# Reading an Interface: A Binder Against PqqD

## The target and its site

The target is coenzyme PQQ synthesis protein D (PqqD) from Pedobacter sp. BAL39; the sequence used may be one domain of it. PqqD belongs to the bacterial pathway that makes the redox cofactor pyrroloquinoline quinone.

Target sequence: MDKIQLSTLIERNPEIMATAIDGEFVMMSIETGKYYGLNNIGSRIWELIEKKSDVTSICHQLTEEYNVIEDECNQQVIELLEQMKAQNIINTY

The site combines strands and helices. One strand, running from G33 to L38, offers its backbone as well as its side chains. Around it lie greasy residues such as M17, I21, M28, I41, L80 and M84, with polar or charged ones, including K34, N39, E79 and Q83, among them.

The binder is a minibinder of 87 residues. It has an N-terminal loop, a strand (strand 1) that lies alongside the target's G33 to L38 strand, and helices that cover the neighboring surface.

Starting binder: NNLFSFFSGKGGKGKLVFYDFLKGTPEEYRELLKELMMMVFFLLEKYKDDPEKFKIVKDIMEDLLDPKKTSRKNLEKYRKRLEKLAQ

The two are predicted to dock like this:
Amino acid sequence: MDKIQLSTLIERNPEIMATAIDGEFVMMSIETGKYYGLNNIGSRIWELIEKKSDVTSICHQLTEEYNVIEDECNQQVIELLEQMKAQNIINTY
Amino acid sequence: NNLFSFFSGKGGKGKLVFYDFLKGTPEEYRELLKELMMMVFFLLEKYKDDPEKFKIVKDIMEDLLDPKKTSRKNLEKYRKRLEKLAQ
Repeated sequence: MDKIQLSTLIERNPEIMATAIDGEFVMMSIETGKYYGLNNIGSRIWELIEKKSDVTSICHQLTEEYNVIEDECNQQVIELLEQMKAQNIINTY
Repeated sequence: NNLFSFFSGKGGKGKLVFYDFLKGTPEEYRELLKELMMMVFFLLEKYKDDPEKFKIVKDIMEDLLDPKKTSRKNLEKYRKRLEKLAQ
């Protein structure tokens, strides 16, 4: 499987149901019967990919909202997106 | 300050957490449980601005995620409650 890079386009998998509870998203795959939770930063990433977005854009927005260095943001965002991709929560292009 | 706010450290929030809500549920009830969870997600979104009904649906969700509460009797009870909330 191709690794996620800064130019990779990220899109929500429409088969995932999601809703916010106390400002943090919970998600469910009807197909697999798995339930997922995101923390506040992960939930913000979920909001940012409401429309298909590249990793660079996601990270840039996060560096505007949080006190984090761009390289650290890139690394940690990619790590989370890889976990979400592995669970088929997102599609990558 | 908030230098540590991006992703929490060990034991904190900041990662994808998953749970297999069908594990431990007899195969004969799994389709019903999936249907009920679909209704839960729909109703949580429907009642996001109604705190009383949102809490009722959220409490049902927590019960549905507890394998000790997913007996056939309980699942039929929750179905009736969710159907009434969906009207």

Every structure and every effect on binding described here is a computer prediction, not a measurement. Each candidate carries one or more mutations and is compared with the parent, meaning the best design so far. A candidate that beats the parent replaces it; otherwise the parent stays. Try to answer each question before reading on.

## Strand 1 and the loop after it

F21 sits in the loop just after the binder's strand 1. What happens when this aromatic residue becomes acidic, in F21E?

Result: F21E is disfavored by the calculation, and the parent stays. F21 packs on the target's M28, G33 and K34 and pairs backbone to backbone with G33. E21 only grazes K34, and the pairing is gone. Nearby, the binder's L22 loses G33 and its E45 loses a hydrogen bond to T19. A likely reason is that a charged side chain is a poor substitute for a greasy ring beside M28.

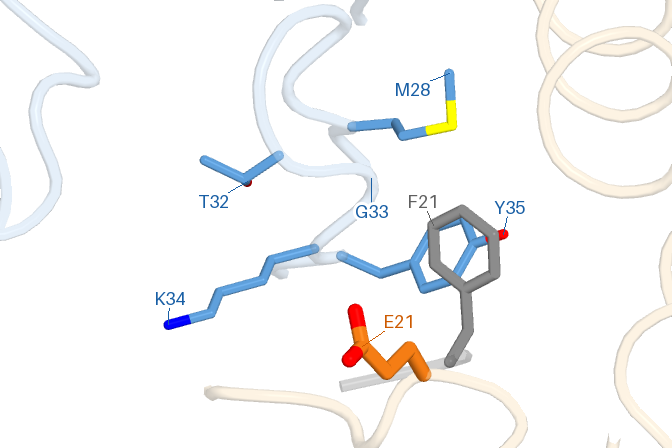
Close-up of F21E, with the old side chain in gray, the new one in orange and the target's M28, T32, G33, K34 and Y35 in blue. Each close-up shows one of several predicted models, with close polar atoms joined by dashes; some don't hold up in repeat predictions, and the text doesn't count them.

L16 is at the start of strand 1. How does the design fare when this side chain is cut back to a methyl group, in L16A?

Result: Predicted binding is weaker, so L16A is not kept. L16 packs on the target's Y36, L38, Q83, M84 and I89, whereas A16 has only light contact with G37, L38 and Q83. The binder's L3 and F4 pick up I41 and Q76, apparently without making up the difference. Alanine is probably too small to fill the space that leucine occupies.

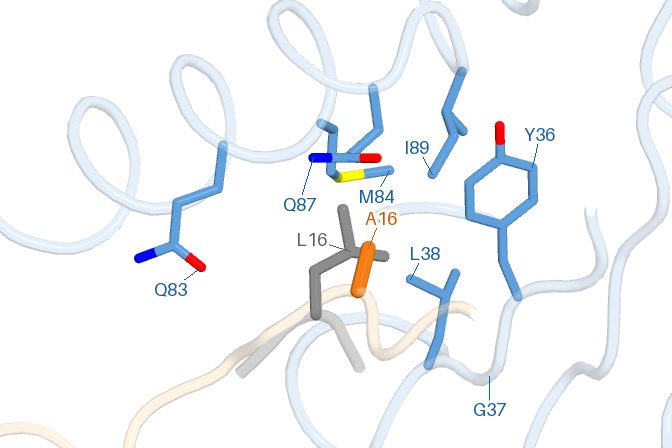
Close-up of L16A with the target's Y36, G37, L38, Q83, M84, Q87 and I89.

## Helix 2 and the loop before strand 1

F54 lies in helix 2 of the binder. Does replacing its large ring with proline, in F54P, help or hurt?

Result: F54P comes out ahead in the prediction and becomes the new parent. F54 packs on the target's I21, and P54 has no lasting contact with the target at all. The binder's L44, in helix 1, now packs on I21 instead. The contacts alone do not explain why this is an improvement.

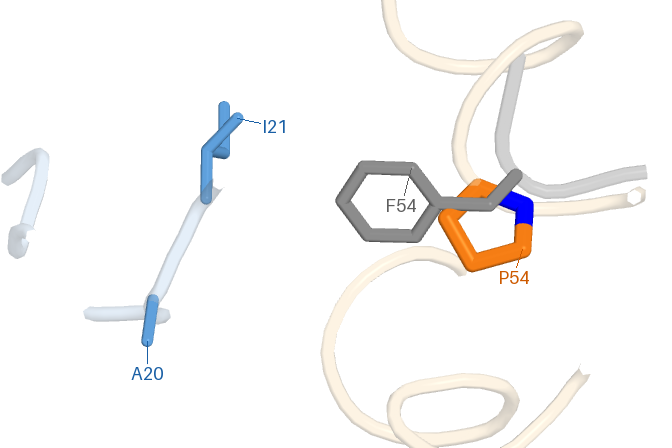
Close-up of F54P with the target's A20 and I21.

K15 sits in the loop leading into strand 1. What does a bulky aromatic side chain do here, in K15Y?

Result: K15Y ranks lower than the parent and is dropped. In the parent, K15 makes no steady contact with the target. Y15 does reach G37, L38, N39, L80 and Q83, but only lightly. The contact changes give no clear reason for the loss; they show only that touching more residues is not enough in itself.

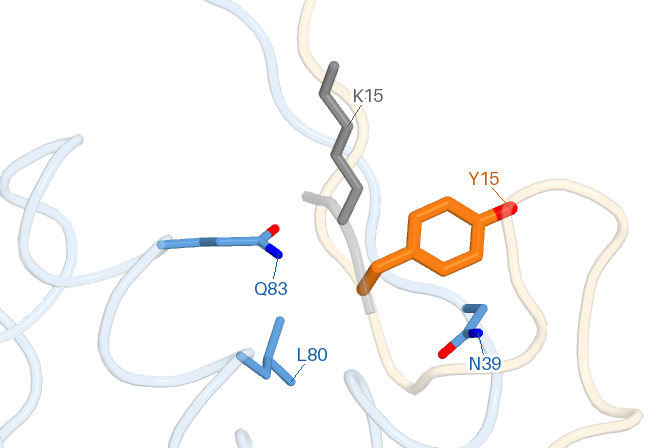
Close-up of K15Y, the old binder laid onto the new pose, with the target's N39, L80 and Q83.

M61 is in helix 2, facing the target. Is one greasy side chain as good as another here, when methionine becomes leucine in M61L?

Result: The mutation is predicted to strengthen binding, and M61L joins F54P in the parent. M61 packs on the target's I21 and Y35; in this model L61 keeps Y35 but not I21. The greasy character is preserved, which fits a site like this one, but the contacts do not account for the gain.

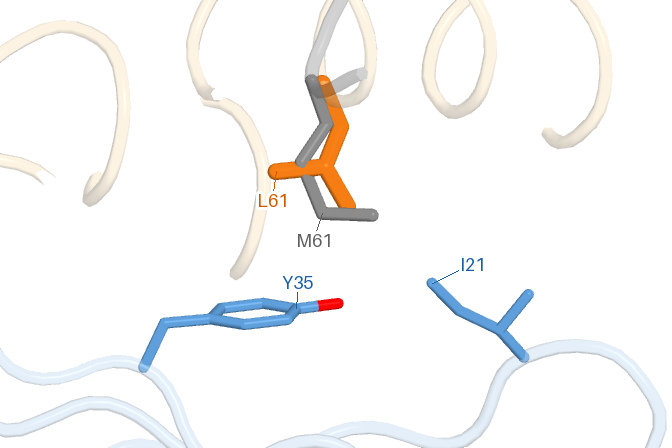
Close-up of M61L with the target's I21 and Y35.

K15Y now returns on the new parent, which carries F54P and M61L. Does the same mutation give the same answer?

Result: This time K15Y comes out about level with the parent, so it is not adopted. K15 already makes a backbone hydrogen bond to the target's N39. Y15 keeps it, adds backbone-to-backbone pairing with N39 and packs there too. The binder's L16 gains L38, but F6 loses Q76 and F18 loses K34. These gains and losses may roughly cancel, and the verdict on a mutation evidently can depend on its background.

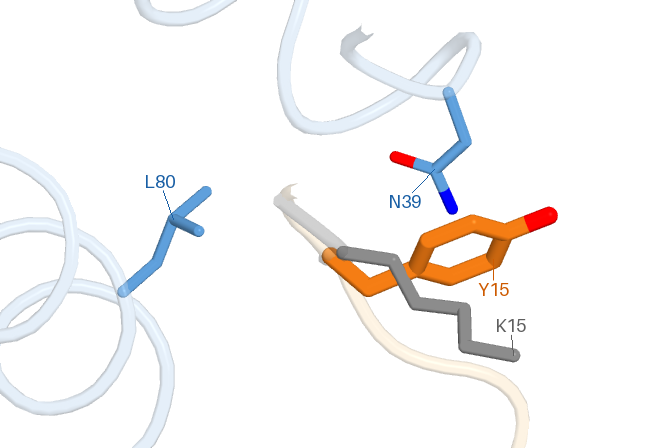
Close-up of K15Y with the target's N39 and L80.

## The N-terminal loop, strand 1 and helix 1

The next candidate combines three mutations: F6I in the N-terminal loop, with F42I and E45D in helix 1. What is their joint effect?

Result: Predicted binding is essentially unchanged, and the parent stays. I6 still packs on the target's I41 but gives up Q76. I42 packs on M17, which F42 only skims. D45 keeps a backbone hydrogen bond to T19 but loses the one made by the side chain, perhaps because aspartate is shorter than glutamate. With all three made together, no single effect can be read out.

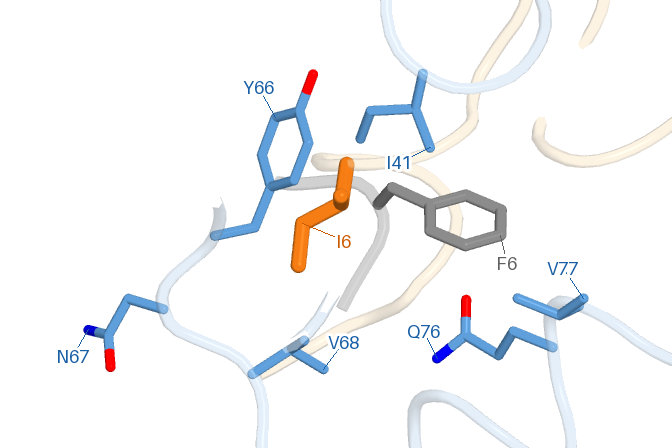
Close-up of F6I with the target's I41, Y66, N67, V68, Q76 and V77.

Another triple follows: K15R in the loop before strand 1, F18E within the strand, and L44A in helix 1. What becomes of the design when a ring gives way to an acid and a leucine shrinks?

Result: The combination is favored by the calculation, and all three mutations enter the parent. E18 still packs on the target's K34 and Y36, as F18 does, and adds a salt bridge with K34 and a hydrogen bond to Q87. R15 pairs with N39 through its backbone and packs on it. A44 keeps T19 but gives up I21. The opposite charges of E18 and K34 offer a plausible reason, though the grouping leaves the credit undivided.

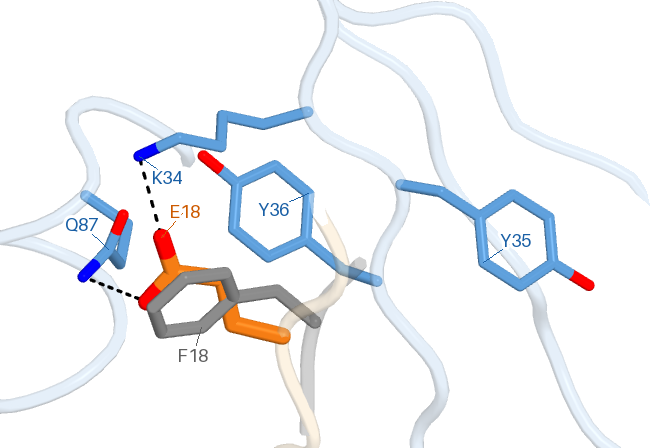
Close-up of F18E with the target's K34, Y35, Y36 and Q87.

## Along strand 1

Y19 lies in the middle of strand 1. Does it matter if this aromatic residue becomes a long, positively charged one, in Y19R?

Result: Y19R ranks about even with the parent, which is retained. Both Y19 and R19 pair backbone to backbone with the target's Y35, and both pack on it. The binder's V17 also gains packing on G37. Since the contacts at this position survive, an unchanged prediction is unsurprising.

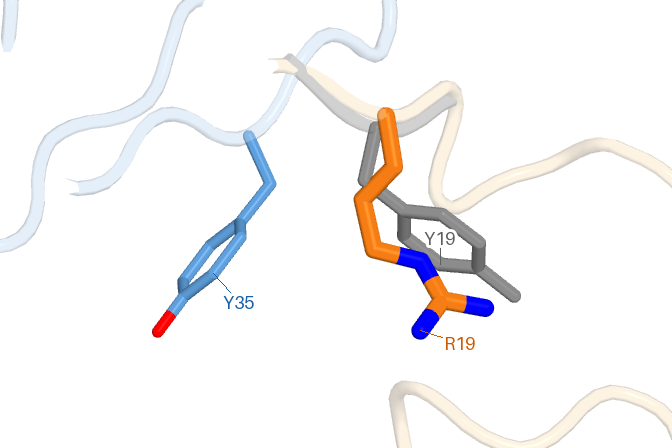
Close-up of Y19R with the target's Y35.

V17 is two residues earlier in the same strand. What does a much larger side chain bring, in V17Y?

Result: The calculation neither favors nor disfavors V17Y, and the parent stays. The backbone pairing with the target's G37 persists, and Y17 now packs on that glycine as well. The binder's L16 gains a backbone hydrogen bond to Q83, while R15 loses its backbone pairing with N39. The added bulk seems to be tolerated without being needed.

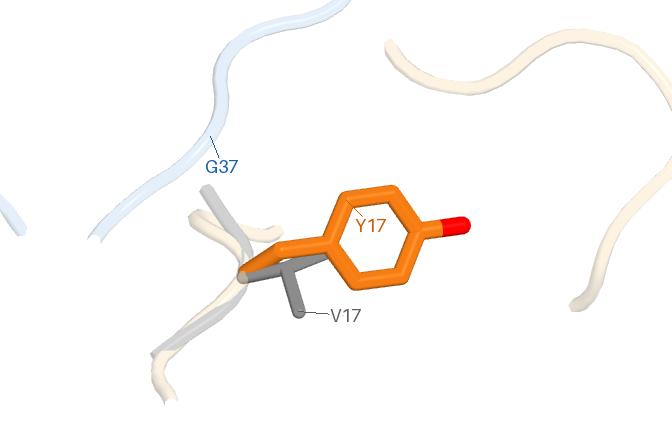
Close-up of V17Y with the target's G37.

D20 closes strand 1. If its negative charge is removed but a polar side chain is kept, as in D20Q, what follows?

Result: D20Q falls behind in the prediction and is set aside. D20 packs on the target's K34; Q20 instead packs on G33, and its side chain hydrogen-bonds to the backbone of T32. Elsewhere, the binder's Y19 no longer packs on Y35, and the binder's own K34 loses its hydrogen bond to the backbone of the target's I30. One likely factor is the loss of a negative charge close to the target's positive K34.

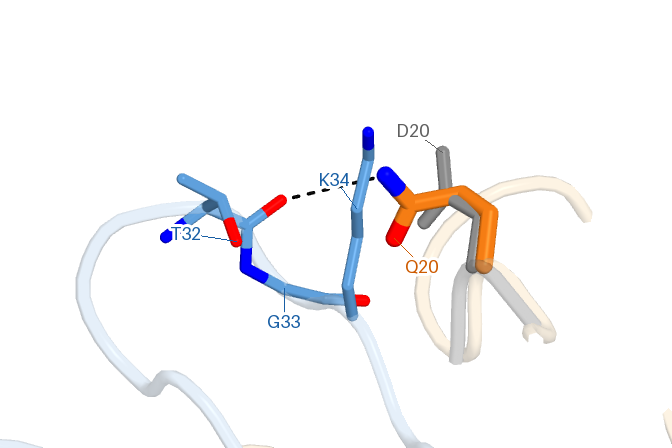
Close-up of D20Q with the target's T32, G33 and K34.

What if D20 keeps its charge and only grows longer, in D20E?

Result: D20E and the parent finish about equal, so the parent remains. E20 has only light contact with the target's G33 and K34, in place of the firmer packing of D20 on K34. Beside the glutamine candidate, this hints that the negative charge matters more here than the exact length.

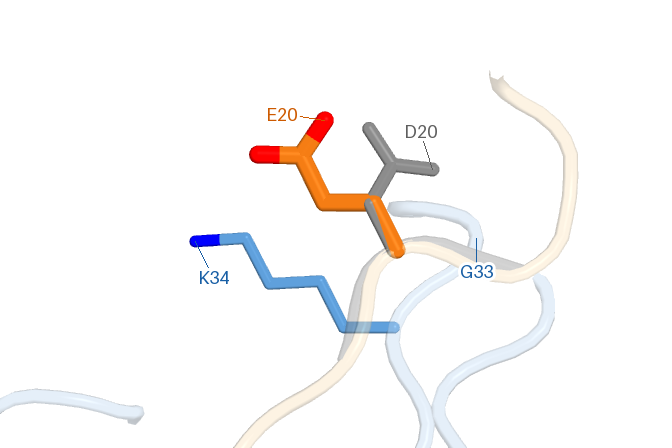
Close-up of D20E with the target's G33 and K34.

## The loops on either side

F21 is tested again, now in the parent that carries all the adopted mutations. Can a smaller, more polar ring stand in for phenylalanine, in F21H?

Result: F21H ranks far lower than the parent and is rejected. F21 packs on the target's M28, G33, K34 and Y35 and pairs with G33 through its backbone. H21 keeps only the packing on Y35. The binder's E18 loses its packing on K34 and its hydrogen bond to Q87, and D20 loses K34. Histidine is aromatic too, so the shortfall probably reflects its smaller, more polar ring.

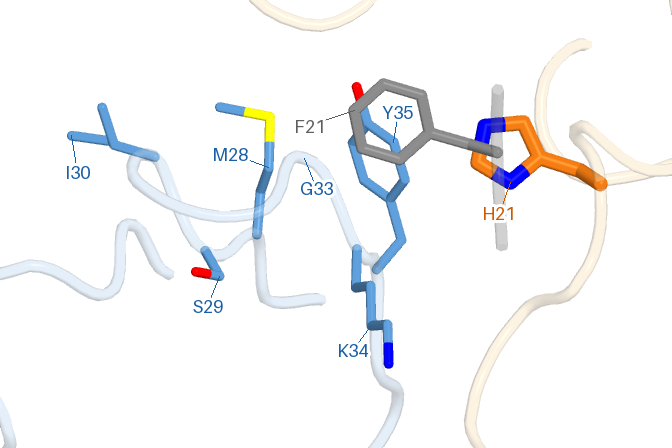
Close-up of F21H with the target's M28, S29, I30, G33, K34 and Y35.

F7 belongs to the N-terminal loop. Is an aromatic ring required here, or will leucine serve, in F7L?

Result: F7L is predicted to bind about as well as the parent, which stays in place. F7 packs on the target's V68 and C73, while L7 packs on Q76 instead. Both side chains are greasy, which may be why the exchange costs so little.

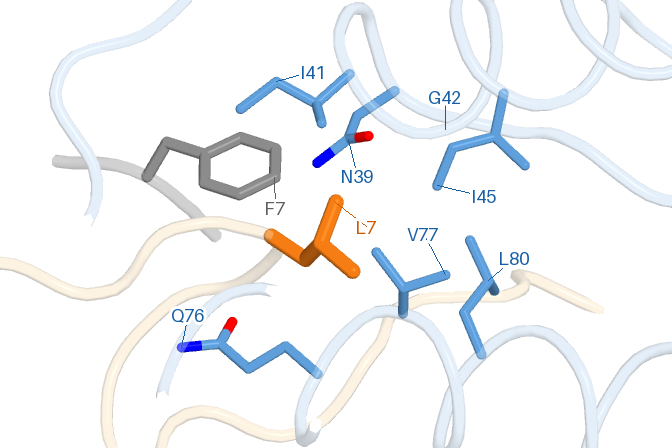
Close-up of F7L, the old binder laid onto the new pose, with the target's N39, I41, G42, I45, Q76, V77 and L80.

R15, in the loop before strand 1, is part of the adopted triple. Does the design depend on its long charged side chain, given the mutation R15V?

Result: There is no real change in predicted binding, and R15V is not adopted. V15 keeps every contact that R15 makes with the target's N39: the backbone pairing, the backbone hydrogen bond and the packing. The binder's M38 gains M28, while F6 loses I41. The arginine side chain therefore seems dispensable, as the hydrogen bonds to N39 come from the backbone.

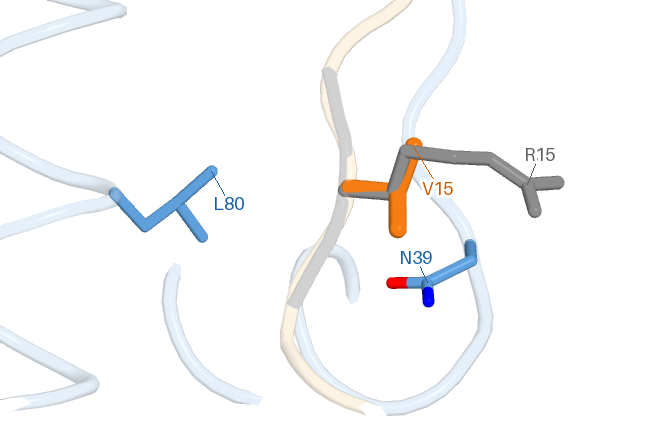
Close-up of R15V with the target's N39 and L80.

## Strand 1 and helix 1 together

L16 comes up once more. What happens when this greasy side chain is exchanged for a long, positively charged one, in L16R?

Result: Predicted binding is much weaker with L16R, and the parent holds. L16 packs on the target's Y36, L38, Q83, M84 and I89; R16 keeps none of these, and the whole binder shifts in the model. R15 loses its backbone pairing with N39, D20 loses K34, and the binder's K34 loses its bond to the backbone of I30. A charged group is likely a poor match for a largely greasy pocket.

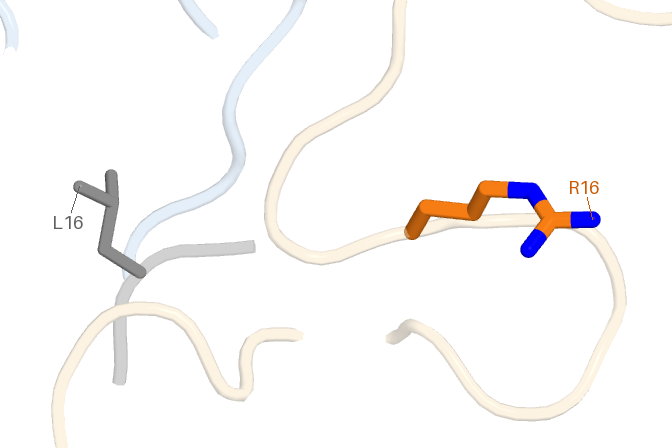
Close-up of L16R, the old binder laid onto the new pose, with no target residue close enough to be drawn.

One candidate joins L16M in strand 1 with F41I and A44S in helix 1. Do these milder exchanges keep the design intact?

Result: The triple lands far behind the parent and is not kept. M16 retains all of L16's packing partners. I41 keeps the target's M17, A18, T19 and M28 but loses V26, M27 and Y35, which F41 also covers. S44 adds a hydrogen bond to T19. Elsewhere, E18 loses Q87, D20 loses K34, and the binder's K34 loses I30. The smaller side chain at 41 may contribute, but the grouping prevents any firm assignment.

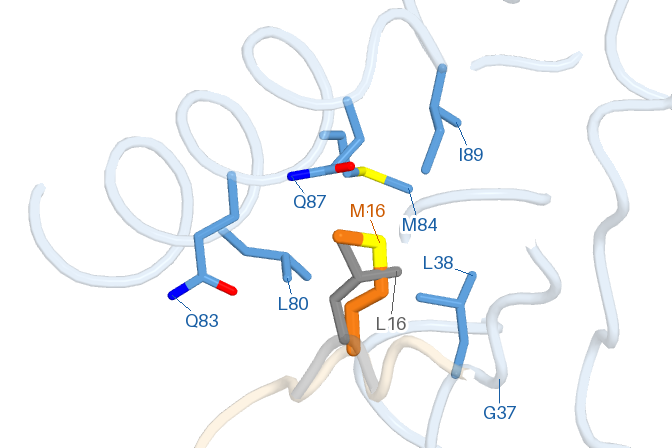
Close-up of L16M with the target's G37, L38, L80, Q83, M84, Q87 and I89.

## What this target wants from a binder

The best design overall is the starting binder with F54P, M61L, K15R, F18E and L44A. It ranks far above the start, and its predicted interface is confident.

Final sequence: NNLFSFFSGKGGKGRLVEYDFLKGTPEEYRELLKELMMMVFFLAEKYKDDPEKPKIVKDILEDLLDPKKTSRKNLEKYRKRLEKLAQ

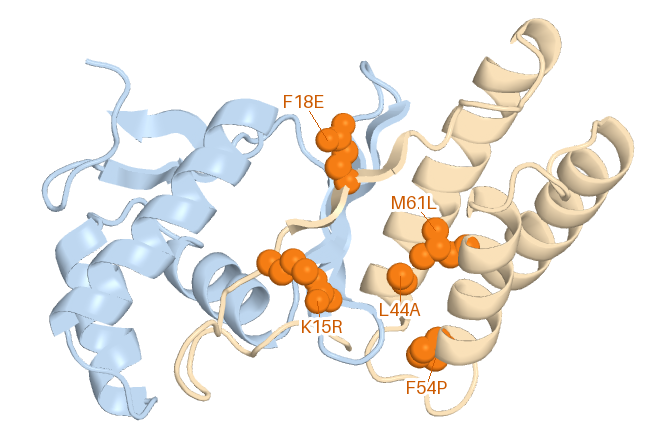
The whole final complex, with the target in pale blue, the binder in pale orange and the side chains that differ from the start as orange spheres.

The predictions favor a greasy side chain of good size at position 16, set among the target's Y36, L38, Q83, M84 and I89. Alanine is too small there, and arginine fares far worse. Methionine keeps the contacts, but was tried only alongside other mutations. At position 21 they favor phenylalanine, against M28, G33, K34 and Y35; both glutamate and histidine lose ground.

Near the target's K34, negative charge looks useful. Position 20 accepts aspartate or glutamate but not glutamine, and glutamate at 18 comes with a gain, though one shared with two other mutations.

Positions 15, 17 and 19 pair with the target through their backbones, and several different side chains are tolerated there. Tyrosine at 15 is the caution, since its outcome changes with the background. Position 7 accepts phenylalanine or leucine.

On the helices, leucine at 61 is favored over methionine, and proline at 54 over phenylalanine, for reasons the contacts leave open. F41 covers the widest greasy patch, from M17 to Y35, so keeping it large and aromatic seems prudent, though it was never tested alone. What the predictions advise against is polarity or charge at 21, shrinkage or charge at 16, and loss of the negative charge at 20.